# Substitutions in a minibinder against an anti-sigma factor antagonist

A phenylalanine in a loop of the anti-sigma factor antagonist stands out at this binding site. Around it lie two acidic loop residues and helices carrying a serine, an arginine and several hydrophobic side chains. The binder is a helical miniprotein of 83 residues.

Target sequence: MDRQHIGSAQPARLRVEVRTVDGRSELLIPVGELDHHTAELLRAPLDSALDAGRSRLVVDCSGLGFCDSTGLNVLLGARLRADAAGGGVHLVAMRPAVARVFHITGAEAVFTLHDTLGTALPG

Starting binder: SKKKKKKKFRRKFRKFVKKQKKKGFLNLETRLGLADIFSGYERYLDDPSKGASAEELLKKAKQGFPPEMYKDLVEFFKEFKEN

Backbone model:
């Protein structure tokens, strides 16, 4: 065992990569499962982006395998703040299982949905 | 197969949701509860060590659903599990 992450690096079933796109836009890439155990791992970087004045939030959902109501509430909370700041939340490439959760709740109507990342990014 | 059972669950659950909508039971709270039932049980059908069993989901739903909606959910799971 010569990988330094084995004993300490696998505590959560969600990882979130964050990339600043430009002064108003941030890309967040959750991979894994978004639920009540992992929700803070996405909430914190969404809040940080909004606190920094980036109100156009792009969430690449292509690696997101699970989302419950807690995960949905994280995204709805970010959307509320982003809208208030003149921006919004863009959701990209949702897998069918996650997309069905959004459909059942009616939440898909309050986000901007994209099939691909290219249509969600500025330029 | 698990794939066929998940497809059957999705089809029947969609009909169940439409029934609750016609009865006027859908609002934010009940829609969130339905999302948790859907995602939890679909995952359970894939792998019973994950997701949530029907019994676990019914315990949680009792607090958040109108009584008639909850009774309909109990019946939904009874009928689904018999197949």
């Amino acid at each position: 065992m010569d990988r330094q992450h084995i004993g300490s690096a696998q505590p959560a079933r969600l990882r979130v990569e964050v990339r600043t796109v430009d002064g108003r836009s941030e890309l967040l890439i959750p991979v894994g499962e978004l639920d009540h155990h992992t929700a803070e791992l996405l909430r914190a970087p969404l809040d940080s982006a909004l606190d920094a004045g980036r109100s156009r939030l792009v969430v690449d959902c292509s690696g997101l395998g699970f989302c419950d109501s807690t995960g949905l509430n994280v995204l709805l909370g970010a959307r509320l703040r982003a809208d208030a700041a003149g921006g919004g939340v863009h959701l990209v490439a949702m897998r069918p299982a996650v997309a069905r959760v959004f459909h059942i709740t009616g939440a898909e109507a309050v986000f901007t949905l994209h099939d691909t990342l290219g249509t969600a990014l500025p330029g | 197969s698990k794939k066929k059972k998940k497809k059957k669950f999705r089809r029947k659950f969609r009909k169940f949701v439409k029934k609750q909508k016609k009865k006027g039971f859908l609002n934010l709270e009940t829609r969130l509860g339905l999302a948790d039932i859907f995602s939890g049980y679909e995952r359970y059908l894939d792998d019973p060590s994950k997701g949530a069993s029907a019994e676990e989901l019914l315990k949680k739903a009792k607090q958040g659903f109108p009584p008639e909606m909850y009774k309909d959910l109990v019946e939904f799971f009874k009928e689904f599990k018999e197949n």

All structures and changes in binding described here are computed, and none is confirmed by measurement.

In the starting model, the binder's first helix lies against target R100 and I104, while its second helix reaches target E33, F66, S69, R100, I104 and T105. Each mutant is built on the best design so far, called the current lead, and compared with it. The starting binder is the first lead.

## E42→L and R43→Q

With E42→L and R43→Q, predicted binding drops. Both positions are on the binder's second helix, where E42 only grazes target R100, and R43 forms a salt bridge with target E33 and rests on F66. The mutant has no reliable modelled placement on the target. Losing the salt bridge is a plausible cause, but the two substitutions cannot be separated here, and neither is kept.

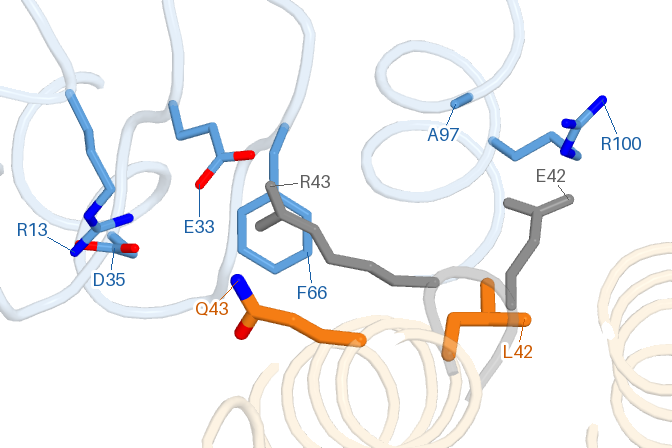
Binder substitutions E42→L and R43→Q near target E33, F66 and R100, with old side chains in gray, new ones in orange and target residues in blue. Throughout, dashed lines are the polar contacts of just the one model drawn; a bond that most other predictions lack is treated as absent in the text.

## D36→N

The computed interface for D36→N is likely worse than the current lead's. Binder D36, on the second helix, hydrogen-bonds to both the side chain and backbone of target S69, although it sits near the like-charged D68. Asparagine would remove that repulsion, yet the mutant finds no dependable pose. A carboxylate accepts hydrogen bonds through both oxygens, which may matter more here than the nearby charge. D36 stays.

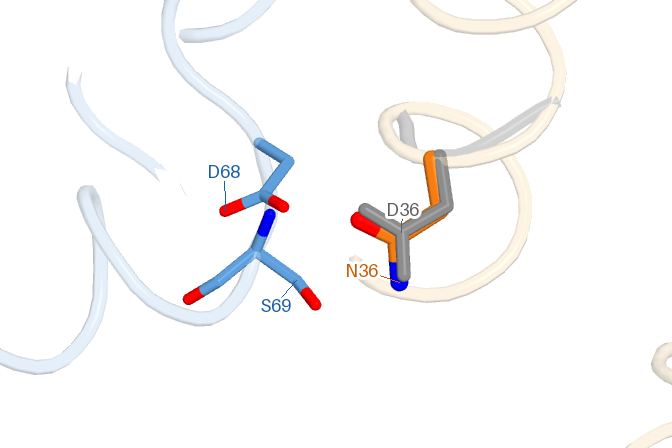
Binder D36→N, overlaid on the earlier design's pose, beside target D68 and S69.

## R31→Y

R31→Y is a predicted step back from the current lead. On the second helix, binder R31 donates a hydrogen bond to the backbone of target I104 and lies against T105. The tyrosine mutant cannot be placed with confidence. A rigid ring may be a poor replacement for a long, flexible donor reaching a backbone carbonyl, and R31 is retained.

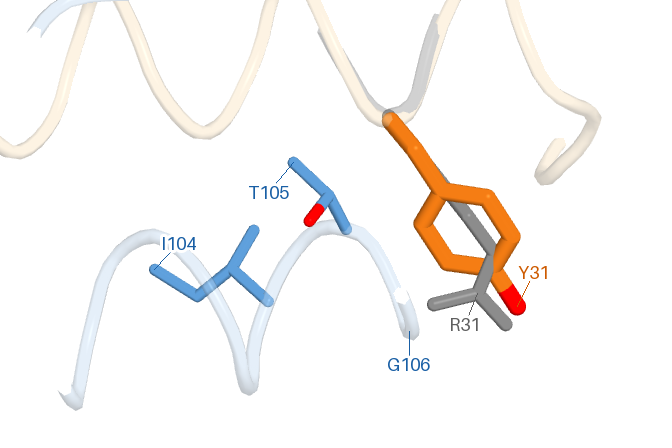
Binder R31→Y, overlaid on the earlier design's pose, near target I104, T105 and G106.

## L32→N and D36→S

The mutant with L32→N and D36→S is predicted to bind the target less well. Both original residues touch target S69 from the second helix, L32 through packing and D36 through hydrogen bonds as well. The substitutions make one side chain polar and the other shorter and uncharged, and no convincing complex emerges. Either could be responsible, and both are discarded.

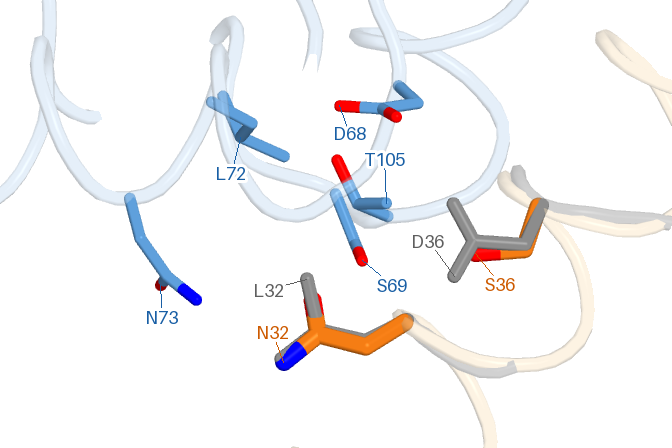
Binder L32→N and D36→S, overlaid on the earlier design's pose, around target D68, S69, L72 and N73.

## R43→I

R43→I probably impairs binding, according to the prediction. Isoleucine offers a hydrophobic surface for target F66 but cannot pair with E33, and the mutant's position on the target is uncertain. This single substitution suggests that the length and charge of binder R43 are useful, despite its proximity to the positive target R13. The lead is unchanged.

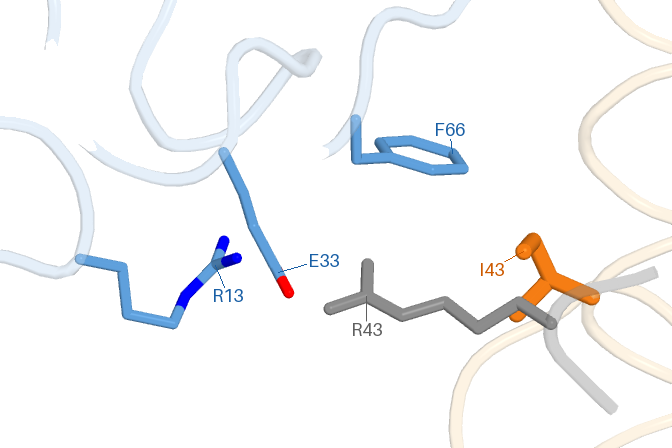
Binder R43→I near target R13, E33 and F66.

## S39→V

S39→V produces tighter predicted binding than the current lead. Serine at this position of the binder's second helix touches only target F66, whereas valine reaches both F66 and V101. Its branched, nonpolar side chain probably fills the space between these hydrophobic residues better. Two like-charge approaches also disappear, binder D36 to target D68 and binder R43 to target R13. This mutant becomes the lead.

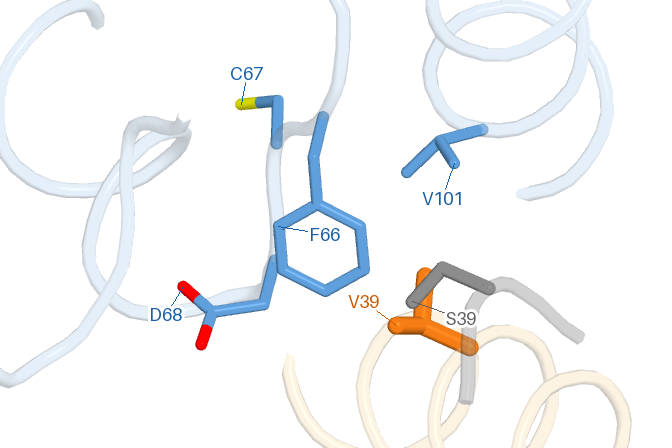
Binder S39→V among target F66, C67, D68 and V101.

## V39→E

Given V39→E, predicted binding falls steeply. The binder's valine sits against target F66 and V101, while the glutamate mutant has no trustworthy pose. Glutamate would bring a larger, charged group into a hydrophobic spot close to the acidic target D68, which probably explains the penalty. V39 stays.

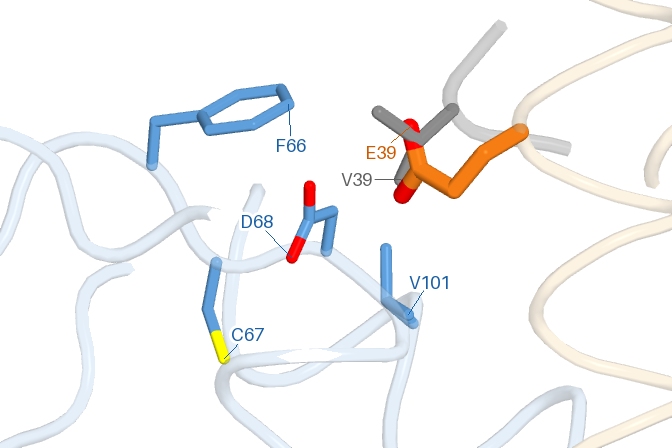
Binder V39→E among target F66, C67, D68 and V101.

## R10→F and K50→R

With R10→F and K50→R, the modelled interface is likely better than the current lead's. On the binder's first helix, R10 presses against target R100, placing two positive charges together. F10 keeps the contact without that repulsion and extends it to target H103 and I104. In a binder loop, K50 has no persistent target contact, while R50 forms a salt bridge with target E33.

Both changes make chemical sense, but their contributions are not isolated. The gain comes despite new like-charge approaches of binder K6 to target R100 and, once again, binder D36 to target D68. Both substitutions pass into the lead.

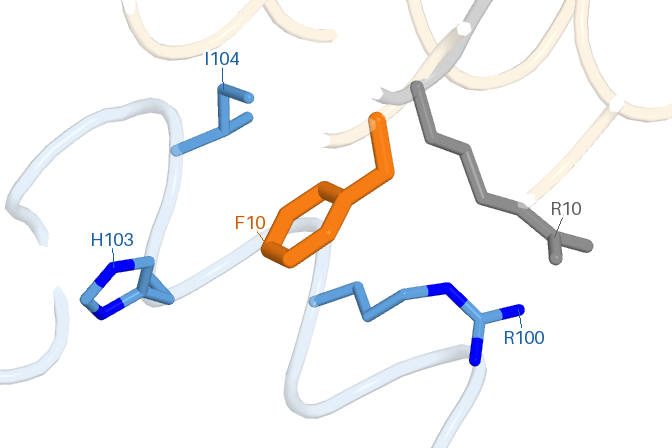
Binder R10→F beside target R100, H103 and I104.

## A35→H

A35→H is a predicted improvement on the current lead. Alanine on the binder's second helix touches only target S69. Histidine hydrogen-bonds to the backbone of target C67 and nestles among D68, S69, L72, V101, F102 and T105. It appears to fill a pocket that alanine leaves mostly empty, with a ring suited to the hydrophobic walls and a nitrogen suited to the backbone. Elsewhere, binder V17 gains contact with target I104, while F10 leaves target H103. H35 is carried forward.

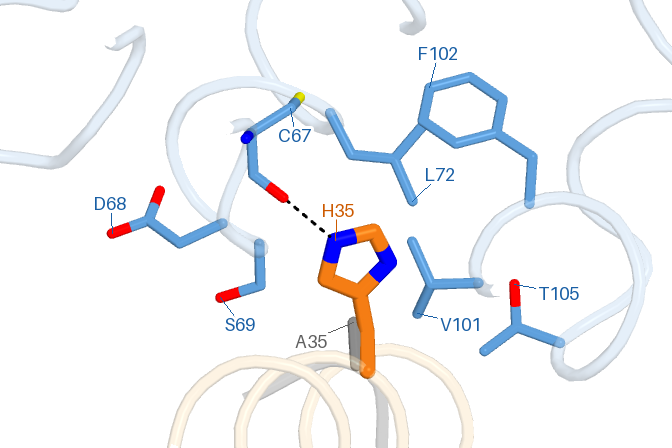
Binder A35→H surrounded by target C67, D68, S69, L72, V101, F102 and T105.

## F76→W

The F76→W mutant is expected to bind the target about as well as the current lead. The position is on the binder's fourth helix, and neither aromatic residue makes a lasting target contact. Binder H35 loses its contact with target T105, with no evident effect on the outcome. The lead keeps F76.

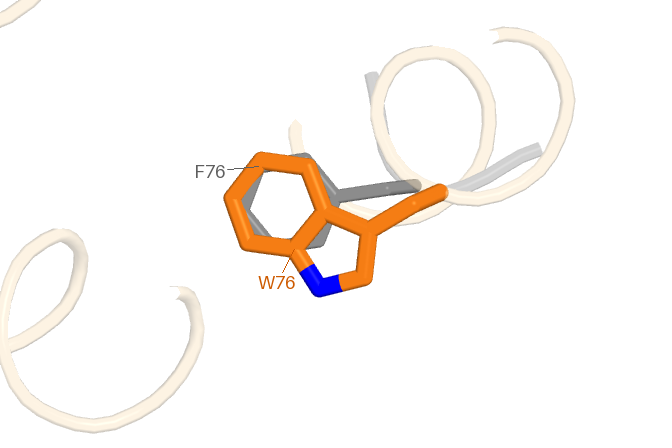
Binder F76→W, with no target residue close enough to be drawn.

## K3→E and L32→A

Together, K3→E and L32→A probably impair binding severely in the model. Position 3, on the binder's first helix, does not engage the target with either charge. Binder L32 by now lies against target S69, L72 and N73, whereas alanine just brushes S69. Binder V17 also loses target I104. The contacts point toward position 32, though this pair alone cannot settle the matter. Neither substitution is kept.

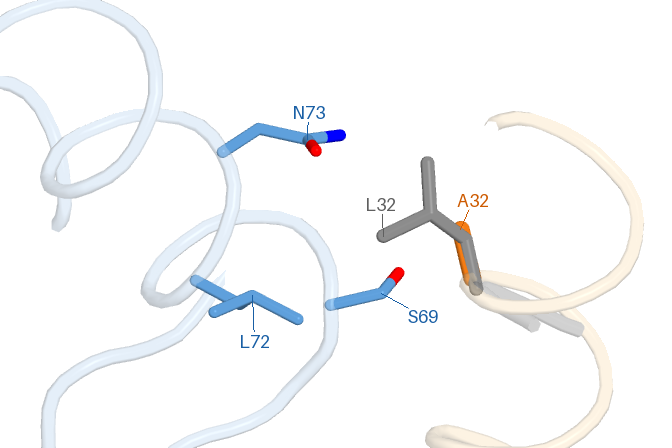
Binder L32→A beside target S69, L72 and N73.

## E42→D

E42→D produces looser predicted binding than the current lead. Binder E42 makes only a glancing contact with target A97, and the shorter aspartate makes no regular contact. So small a difference does not explain the result well. Aspartate's lower helix propensity could contribute by unsettling the second helix. E42 stays.

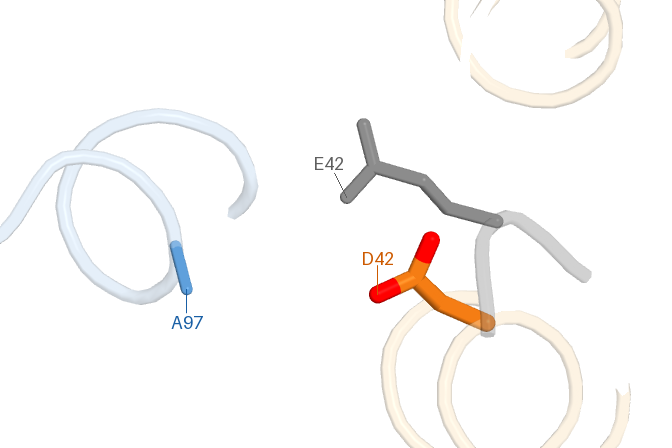
Binder E42→D near target A97.

## F38→L

With F38→L, predicted binding drops sharply. Both residues contact target V101 and I104 from the binder's second helix, but the surroundings change. Binder F13 loses target I104, L32 loses target N73, and H35 loses target T105. The larger, flat ring may therefore support the fit of both binder helices in a way leucine cannot. F38 is retained.

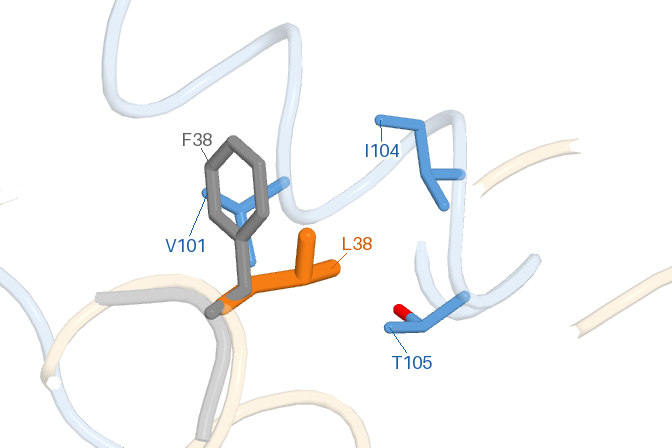
Binder F38→L against target V101, I104 and T105.

## K12→R and L32→A

The computed interface with K12→R and L32→A is likely far worse than the current lead's. Neither lysine nor arginine at position 12 of the binder's first helix holds a target contact. A32 again gives up target L72 and N73 and scarcely reaches S69. A second large loss with a different companion substitution adds to the suspicion on position 32. The lead is unchanged.

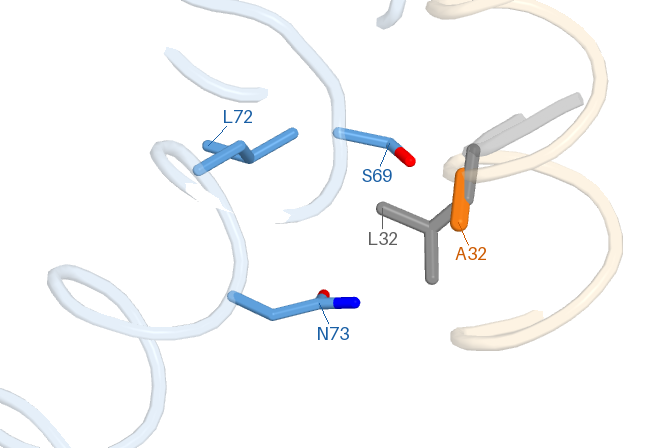
Binder L32→A near target S69, L72 and N73.

## L32→A

L32→A alone is a large predicted regression from the current lead. The same packing against target S69, L72 and N73 shrinks to a faint touch on S69. This substitution is thus sufficient for a loss like those of the two double mutants that contain it. A methyl group is presumably too short to cover this stretch of target helix, and L32 stays.

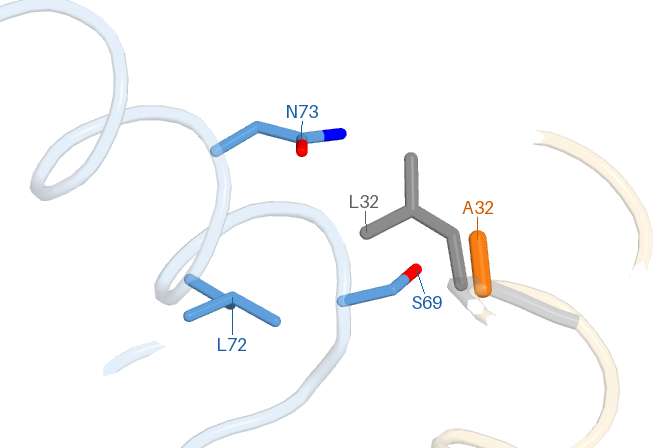
The single binder substitution L32→A with target S69, L72 and N73.

## H35→P and E42→Q

The mutant with H35→P and E42→Q is predicted to bind far worse. It gives up the histidine that fills the pocket and bonds to target C67, along with the charge of a glutamate that just reaches target A97. No credible pose results. Proline could also distort the binder's second helix, making it the likelier cause, although neither substitution is tested alone. Both are discarded.

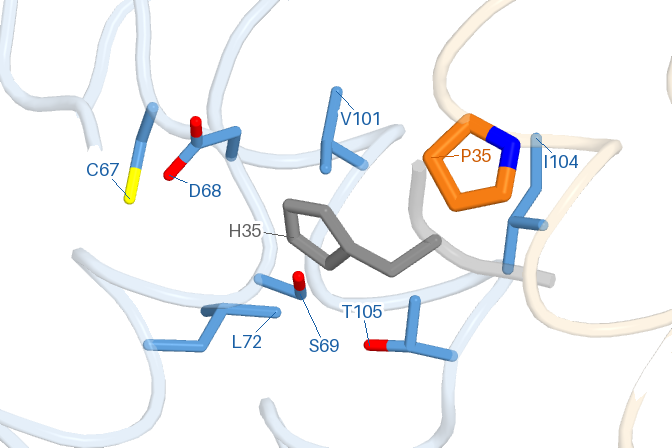
Binder H35→P among target C67, D68, S69, L72, V101, I104 and T105.

## The final design

The best design carries S39→V, R10→F, K50→R and A35→H. Its predicted binding is far better than that of the starting binder, and its interface is modelled with confidence.

Final binder: SKKKKKKKFFRKFRKFVKKQKKKGFLNLETRLGLHDIFVGYERYLDDPSRGASAEELLKKAKQGFPPEMYKDLVEFFKEFKEN

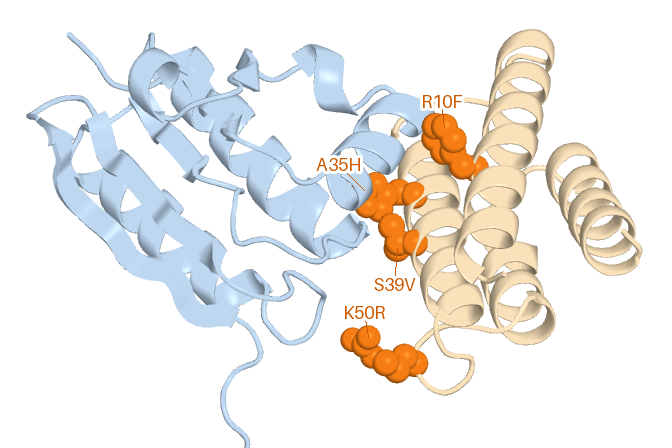
The whole final complex, with the target in pale blue, the binder in pale orange and side chains that differ from the start as orange spheres.

## What this target wants from a binder

The predictions favor a second helix with closely fitting side chains. Histidine at binder position 35 fills the pocket by target L72, V101 and F102 and bonds to the C67 backbone. Around it, the models prefer leucine at 32 against target S69, L72 and N73, phenylalanine at 38 against V101 and I104, and a small hydrophobic residue such as valine at 39 against F66 and V101. From the first helix, binder F10, F13, R14 and V17 cover target I104.

The favored polar contacts are binder R31 to the target backbone at I104 or T105, binder D36 to target S69, and binder R43 to target E33. Binder R50 also pairs with E33, but its benefit is seen only together with F10.

The predictions argue against shrinking binder positions 32 or 38, placing an acid at 39, shortening E42, or exchanging R31, D36 or R43 for the uncharged residues tried. Proline at 35 is also best avoided, although that evidence comes from a double mutant.